A binder for this site on the Pseudoalteromonas C-type lysozyme inhibitor domain-containing protein faces a mixed chemical problem. Aromatic and aliphatic side chains share the strands and loops with acidic and basic ones, so covering the nonpolar surface also means accommodating nearby charges.

Target sequence: MRVLVYFLLVGLIACSNNYQVSTINYKNLTKSQTFTLTSTCGDKVIAIKIEGYGNSTGSSVIHLMLNGEAYKSETLDGEFRFKWSGDWYSEKAIIRYIANSDSITNLTLSYRMECV

Starting design, a helical minibinder of 71 residues: SSSFNSADDDDLLIQIIDNRLRDLEAEEQGQGQGQDQQRRRRLRLEQQRLITEELIAKKQRLEERRRQRRQ

Predicted complex (target, then binder):
């Protein structure tokens, strides 16, 4: 004997436009170094959004690099928050942190790459 | 994530790149009479050059991939 159980699952209208945000925490940065942000869609990237926040005991600098040159820059001093958004066409984004010799920096980077 | 680069995606991306290159060229031609400080104008022009060079290089790579798929 079959029991007919109809679940009327009204399909939830999913807002499916989610590019996942990736978050990276860097604690106690005292040396210059490079971070690489990578897309989840290969080379089909058309935009990037980056938010950085944290604190630094001295004046240090962070760059978004493009073709080996500083494309966007921010000075990190005290409590800081910055946002970079715009066109982006590489599957990687190189972030370069340049430490002041006396600085200690705590940095959180949140980013997403938007794809076709 | 898809592991396949379809020809339709590459064609769409090339079209987006071409449209963006056209827009950047129009912005450069329209800049001359702004109230921006000369230093800020030079910074924006340099940033536009960097992104333009990346767009051209990306388009060339996509065109090469499209050509190889046609063989």
């Amino acid at each position: 004997m079959r029991v007919l159980v109809y679940f009327l699952l009204v399909g939830l209208i999913a807002c499916s436009n989610n590019y996942q945000v990736s978050t990276i925490n860097y604690k106690n940065l005292t040396k210059s170094q490079t971070f690489t942000l990578t897309s989840t869609c290969g080379d089909k990237v058309i935009a990037i959004k980056i938010e950085g926040y944290g604190n630094s005991t001295g004046s240090s600098v962070i760059h978004l690099m493009l073709n080996g040159e500083a494309y966007k820059s921010e000075t990190l001093d005290g409590e800081f928050r910055f946002k970079w958004s715009g066109d982006w066409y590489s599957e990687k984004a190189i972030i370069r942190y340049i430490a002041n010799s006396d600085s200690i920096t705590n940095l959180t980077l949140s980013y997403r790459m938007e794809c076709v | 994530s898809s592991s396949f680069n379809s020809a339709d995606d590459d064609d769409l991306l090339i079209q987006i790149i071409d449209n963006r290159l056209r827009d950047l060229e129009a912005e450069e031609q329209g800049q001359g009479q702004g109230q921006d400080q000369q230093r800020r104008r030079r910074l924006r022009l340099e940033q536009q050059r960097l992104i333009t060079e990346e767009l051209i290089a990306k388009k060339q790579r996509l065109e090469e991939r499209r050509r190889q798929r046609r063989q």

All structures and outcomes here are computed from models of the interface, not measured. Each step alters the template, meaning the best design so far. Target residues are labelled as such, and all others belong to the binder.

## Step 1: Position 58

What does K58T do in helix 2?

Prediction: It underperforms in silico, and the template stays. K58 hydrogen-bonds to the backbone of target D43 and Y89. Threonine is probably too short to reach, although the variant cannot be placed reliably.

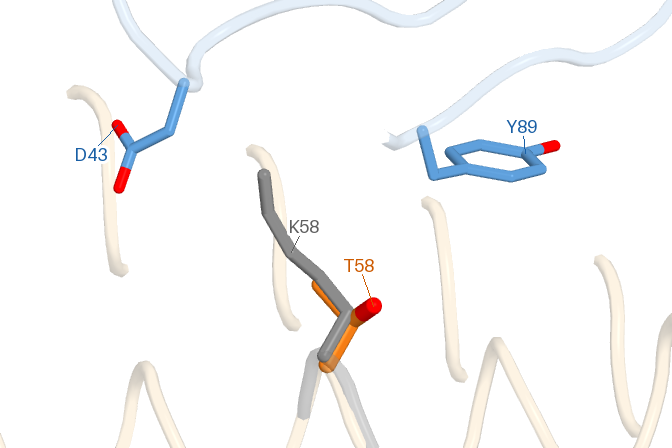
K58T overlaid on the earlier pose, with the old side chain gray, the new one orange, and target D43 and Y89 blue. These views use one predicted model apiece and draw its polar contacts as dashes; the discussion ignores those that don't recur across predictions.

## Step 2: Position 51

How does I51Y fare in helix 2?

Prediction: It ranks worse, so isoleucine remains. I51 rests against target L66 and Y89. A bulky ring may crowd this nonpolar patch, but its position is uncertain.

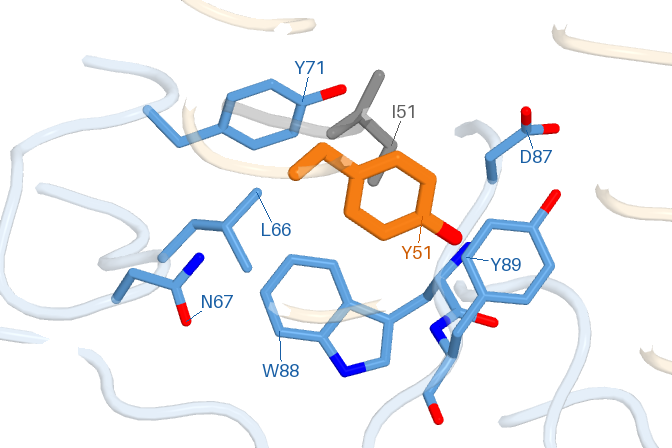
I51Y overlaid on the earlier pose near target L66, Y71 and Y89.

## Step 3: Position 47

What follows from Q47W in helix 2?

Prediction: The variant ranks worse and is dropped. Q47 lies against target Y71 and hydrogen-bonds to its backbone. Tryptophan yields no dependable pose, perhaps because it cannot reproduce the amide's bond.

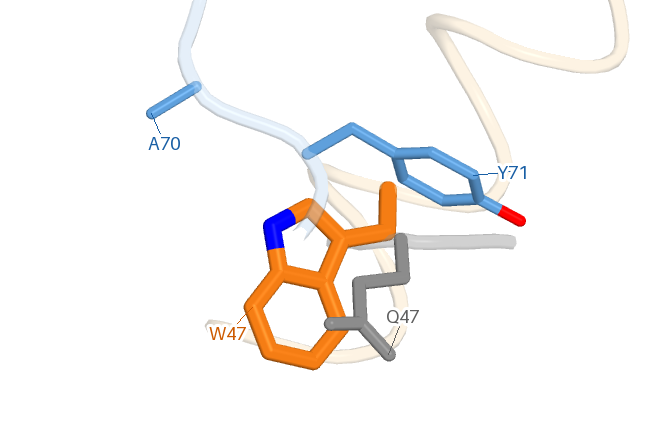
Q47W beside target A70 and Y71.

## Step 4: Position 54

How does E54Q affect helix 2's fit?

Prediction: It outperforms the template in silico and is carried forward. Glutamate touches target L66; glutamine also reaches target W88 and Y89, hydrogen-bonding to the latter's backbone. A neutral amide probably tolerates these nonpolar neighbours better, and it can donate a hydrogen bond.

Nearby, K58 trades its backbone bond to target Y89 for packing, I51 meets target Y71, and E53 hydrogen-bonds to target N67.

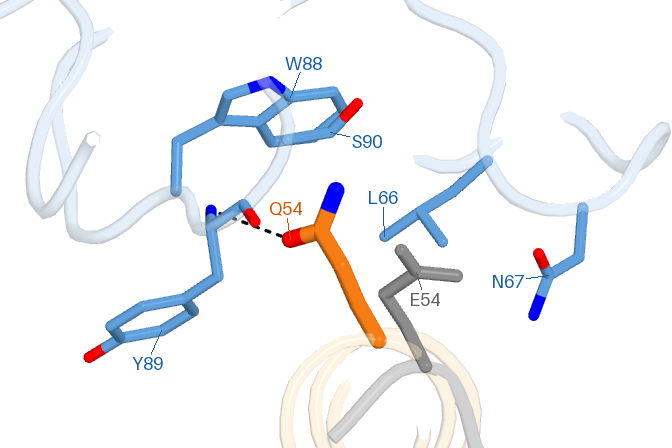
E54Q among target L66, W88 and Y89.

## Step 5: Positions 20, 52 and 54

What happens with R20F in helix 1 plus T52I and Q54D in helix 2?

Prediction: The set ranks far worse and is discarded. R20F removes a salt bridge to target D87, Q54D returns an acid to the aromatic patch, and T52 has no steady contact to lose. No trustworthy pose emerges, and the effects cannot be separated.

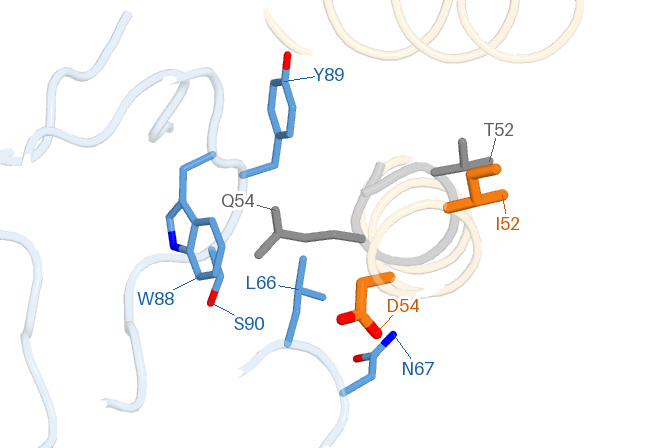
Q54D and T52I overlaid on the earlier pose near target L66, W88 and Y89.

## Step 6: Positions 24, 54 and 58

How do L24M in helix 1, Q54E and K58E fare together?

Prediction: They underperform heavily in silico, leaving the template unchanged. L24 has no steady partner, Q54E reverses step 4, and K58E puts an acid where lysine now pairs with target E91. Repulsion is plausible, though the complex is unresolved.

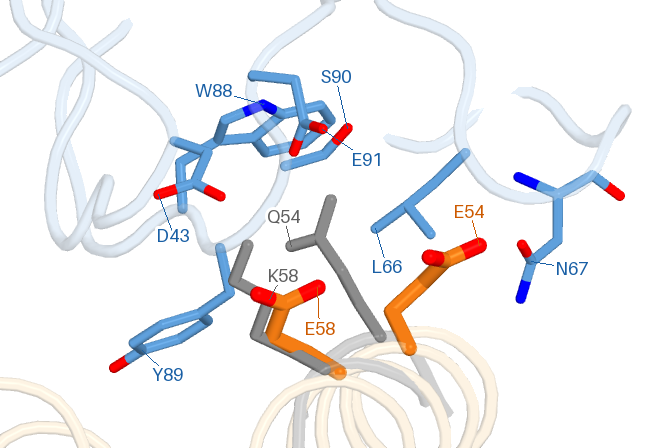
Q54E and K58E overlaid on the earlier pose near target D43, Y89 and E91.

## Step 7: Position 46

What does the charge reversal E46R do in helix 2?

Prediction: It ranks better and becomes the template. Glutamate sits close to the like charge of target E69. Arginine forms a salt bridge there and hydrogen-bonds to the backbone of target A70. This apparently outweighs the packing lost between I51 and target Y71, and between K58 and target Y89.

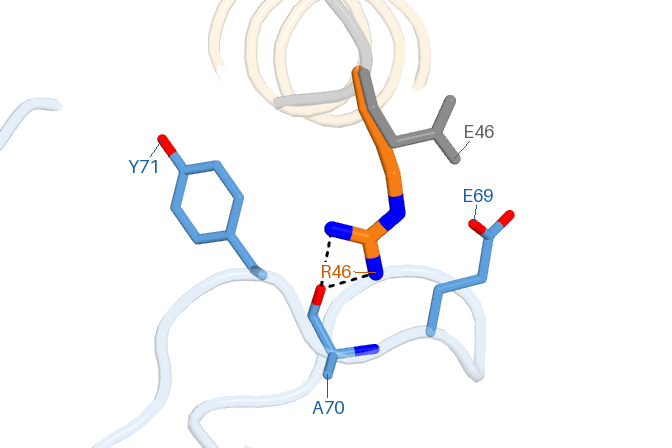
E46R beside target E69, A70 and Y71.

## Step 8: Positions 13, 50 and 65

What comes of L13K in helix 1 with L50V and R65S in helix 2?

Prediction: Ranking far worse, the variant is set aside. L13K puts a positive charge where leucine touches target K44, L50V shortens a side chain covering target L66, E69 and Y71, and R65S removes a salt bridge to target D43. Any could explain the lack of a reliable pose.

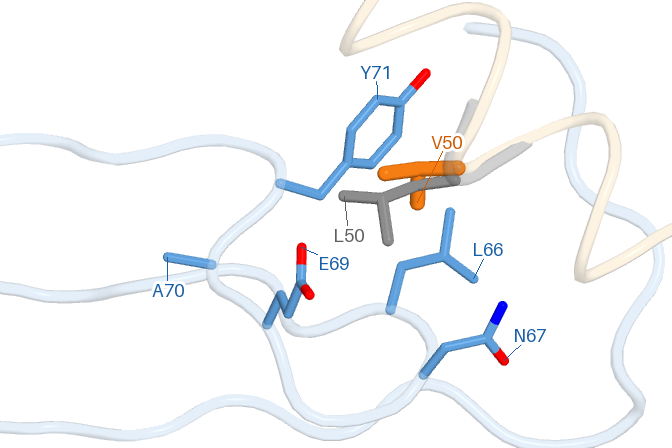
L50V near target L66, E69 and Y71.

## Step 9: Positions 6, 13 and 47

How do S6Q and L13T in helix 1 combine with Q47M?

Prediction: They rank far worse and are dropped. S6 only grazes target K44, whereas L13 rests against it. Methionine lacks the amide that Q47 offers the backbone of target Y71. Lost packing and hydrogen bonding may both matter, but the new contacts are uncertain.

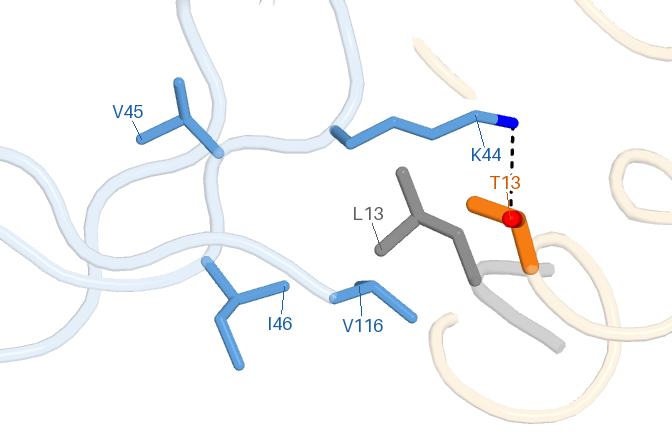
L13T near target K44, I46 and V116.

## Step 10: Positions 9, 46 and 58

What results from D9R in helix 1 with R46M and K58I?

Prediction: The design underperforms greatly in silico, so the template holds. R9 adds contact with target V116 but brings like charge beside target K44. M46 loses arginine's links to target E69 and A70, while I58 exchanges a backbone bond to target D43 for contact with target Y89.

E53 and Q54 also lose their hydrogen bonds. Extra packing by I16 and I51 seems unable to replace these polar links.

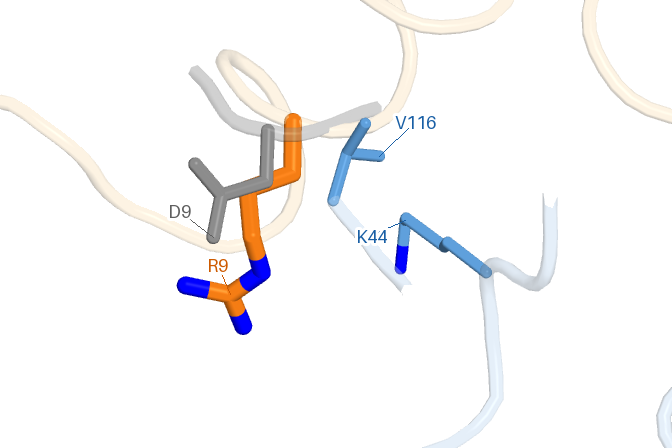
D9R beside target K44 and V116.

## Step 11: Position 47

How does Q47I compare with the template?

Prediction: It ranks far worse, and glutamine stays. Isoleucine's side chain cannot hydrogen-bond to the backbone of target Y71, and no convincing complex appears. Together with Q47W, this suggests that the amide matters.

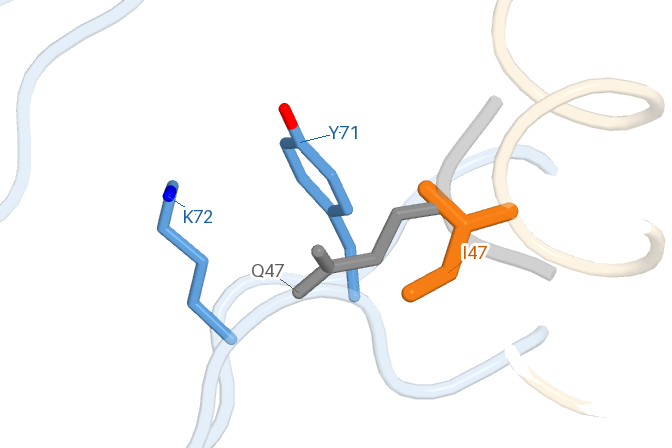
Q47I beside target Y71 and K72.

## Step 12: Positions 16, 49 and 65

What do I16V in helix 1 and R49N and R65Y in helix 2 produce?

Prediction: The combination ranks far worse and is discarded. I16 merely brushes target V116, but R49 and R65 form salt bridges with target E69 and D43, respectively. Losing those charges is a plausible cause, with no reliable pose to check it against.

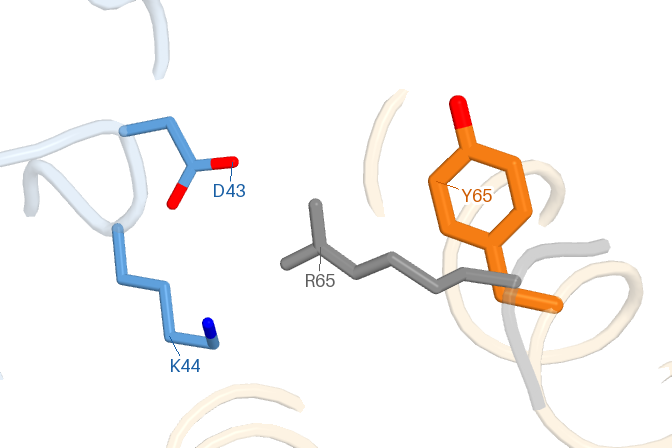
R65Y near target D43 and K44.

## Step 13: Position 10

What is the effect of D10T in helix 1?

Prediction: It underperforms in silico, so aspartate remains. D10 lies against target K44 in a salt bridge, while threonine makes no steady contact. D9 picks up a bridge to that lysine, and L13 and I51 gain packing, apparently without making up the loss.

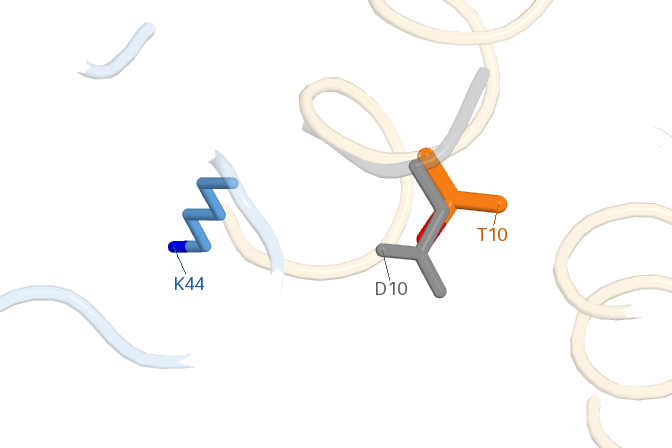
D10T beside target K44.

## Step 14: Positions 6, 9 and 61

How do S6D and D9A fare with R61K in helix 2?

Prediction: Together they outperform the template in silico and replace it. D6 turns a glancing contact with target K44 into a salt bridge, A9 still touches that lysine, and L13 gains contact with target V116. K61 loses arginine's faint contact with target Y89. The new bridge may explain the gain, but no substitution is isolated.

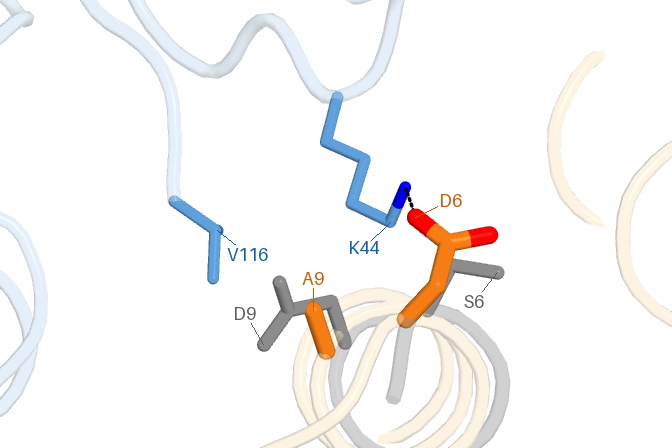
D9A and S6D near target K44 and V116.

## Step 15: Positions 32, 36 and 48

What happens with G32A and D36G in the loop and Q48N in helix 2?

Prediction: The design ranks better, and all three enter the template. None of these positions contacts the target steadily before or after, so the contacts do not explain the result.

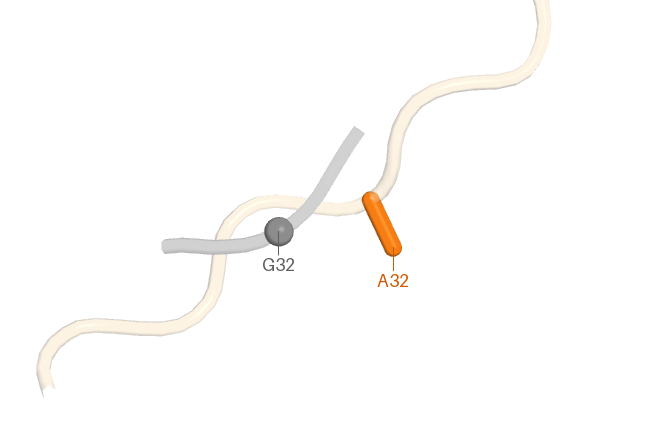
G32A, with no target residue close enough to draw.

## Step 16: Positions 9, 10 and 65

What follows from A9D, D10S and R65K?

Prediction: This set ranks worse and is not kept. D9 maintains contact with target K44, and K65 preserves the salt bridge to target D43. S10, however, loses the bridge to target K44 and only skims it. That loss is the likeliest cause, given step 13.

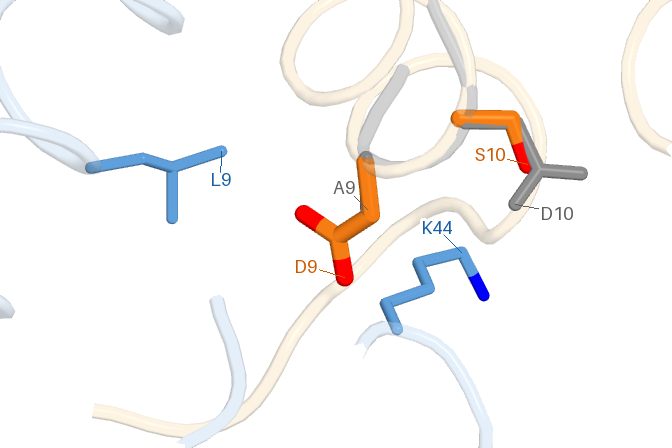
A9D and D10S near target K44, with the old binder overlaid on the new pose.

## Step 17: Positions 20, 50 and 53

How does R20F fare with L50P and E53A in helix 2?

Prediction: The variant underperforms severely in silico and is dropped. It removes the side chains that pair with target D87, cover target L66 and Y71, and hydrogen-bond to target N67. Proline may also distort the helix, but the pose is too uncertain to tell.

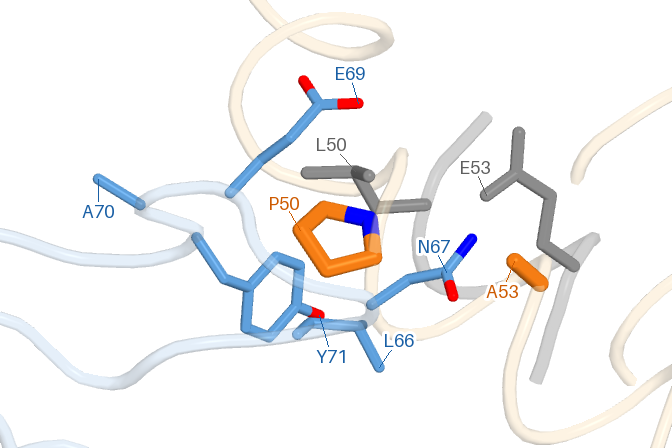
L50P and E53A overlaid on the earlier pose near target L66, N67 and Y71.

## Step 18: Position 51

What does I51E do?

Prediction: It ranks worse, and the template stands. Isoleucine touches target Y89, whereas glutamate contacts and hydrogen-bonds to target Y71. Meanwhile, Q54 loses its backbone bond to target Y89, and R20 its packing against target D87. As with I51Y, a more polar replacement seems to suit this patch less well.

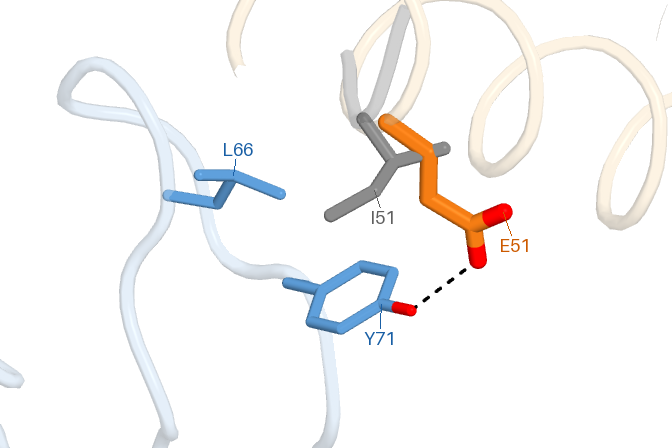
I51E near target L66 and Y71, with the old binder overlaid on the new pose.

## What the predictions favor

The best design comes from step 15 and carries S6D, D9A, G32A, D36G, E46R, Q48N, E54Q and R61K. It ranks far better than the start, with a confidently predicted interface.

Final sequence: SSSFNDADADDLLIQIIDNRLRDLEAEEQGQAQGQGQQRRRRLRLRQNRLITEQLIAKKQKLEERRRQRRQ

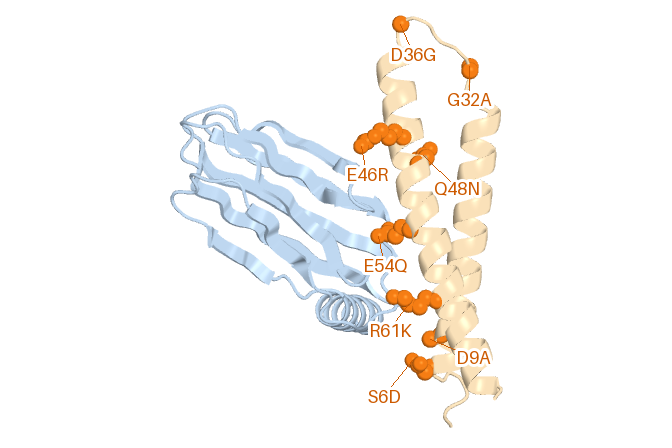
The final complex, with the target pale blue, the binder pale orange, and side chains that differ from the start as orange spheres.

Along helix 2, the predictions favor glutamines at 47 and 54 to bond with the backbone of target Y71 and Y89, and aliphatic side chains at 50, 51 and 55 to cover target L66, Y71 and Y89. Single substitutions also support arginine at 46 facing target E69, lysine at 58 reaching the backbone of target D43, and aspartate at 10 facing target K44.

The modelled interface further pairs D6 with target K44, R20 with target D87, E53 with target N67 and R65 with target D43, while L12 and L13 cover target V116. These positions, like 50 and 55, are never tested alone, so their individual value is less certain.

The predictions disfavor acids at 46, 51 and 54, bulky rings at 47 and 51, and replacing a side chain that bonds to the target's backbone with a shorter or nonpolar one.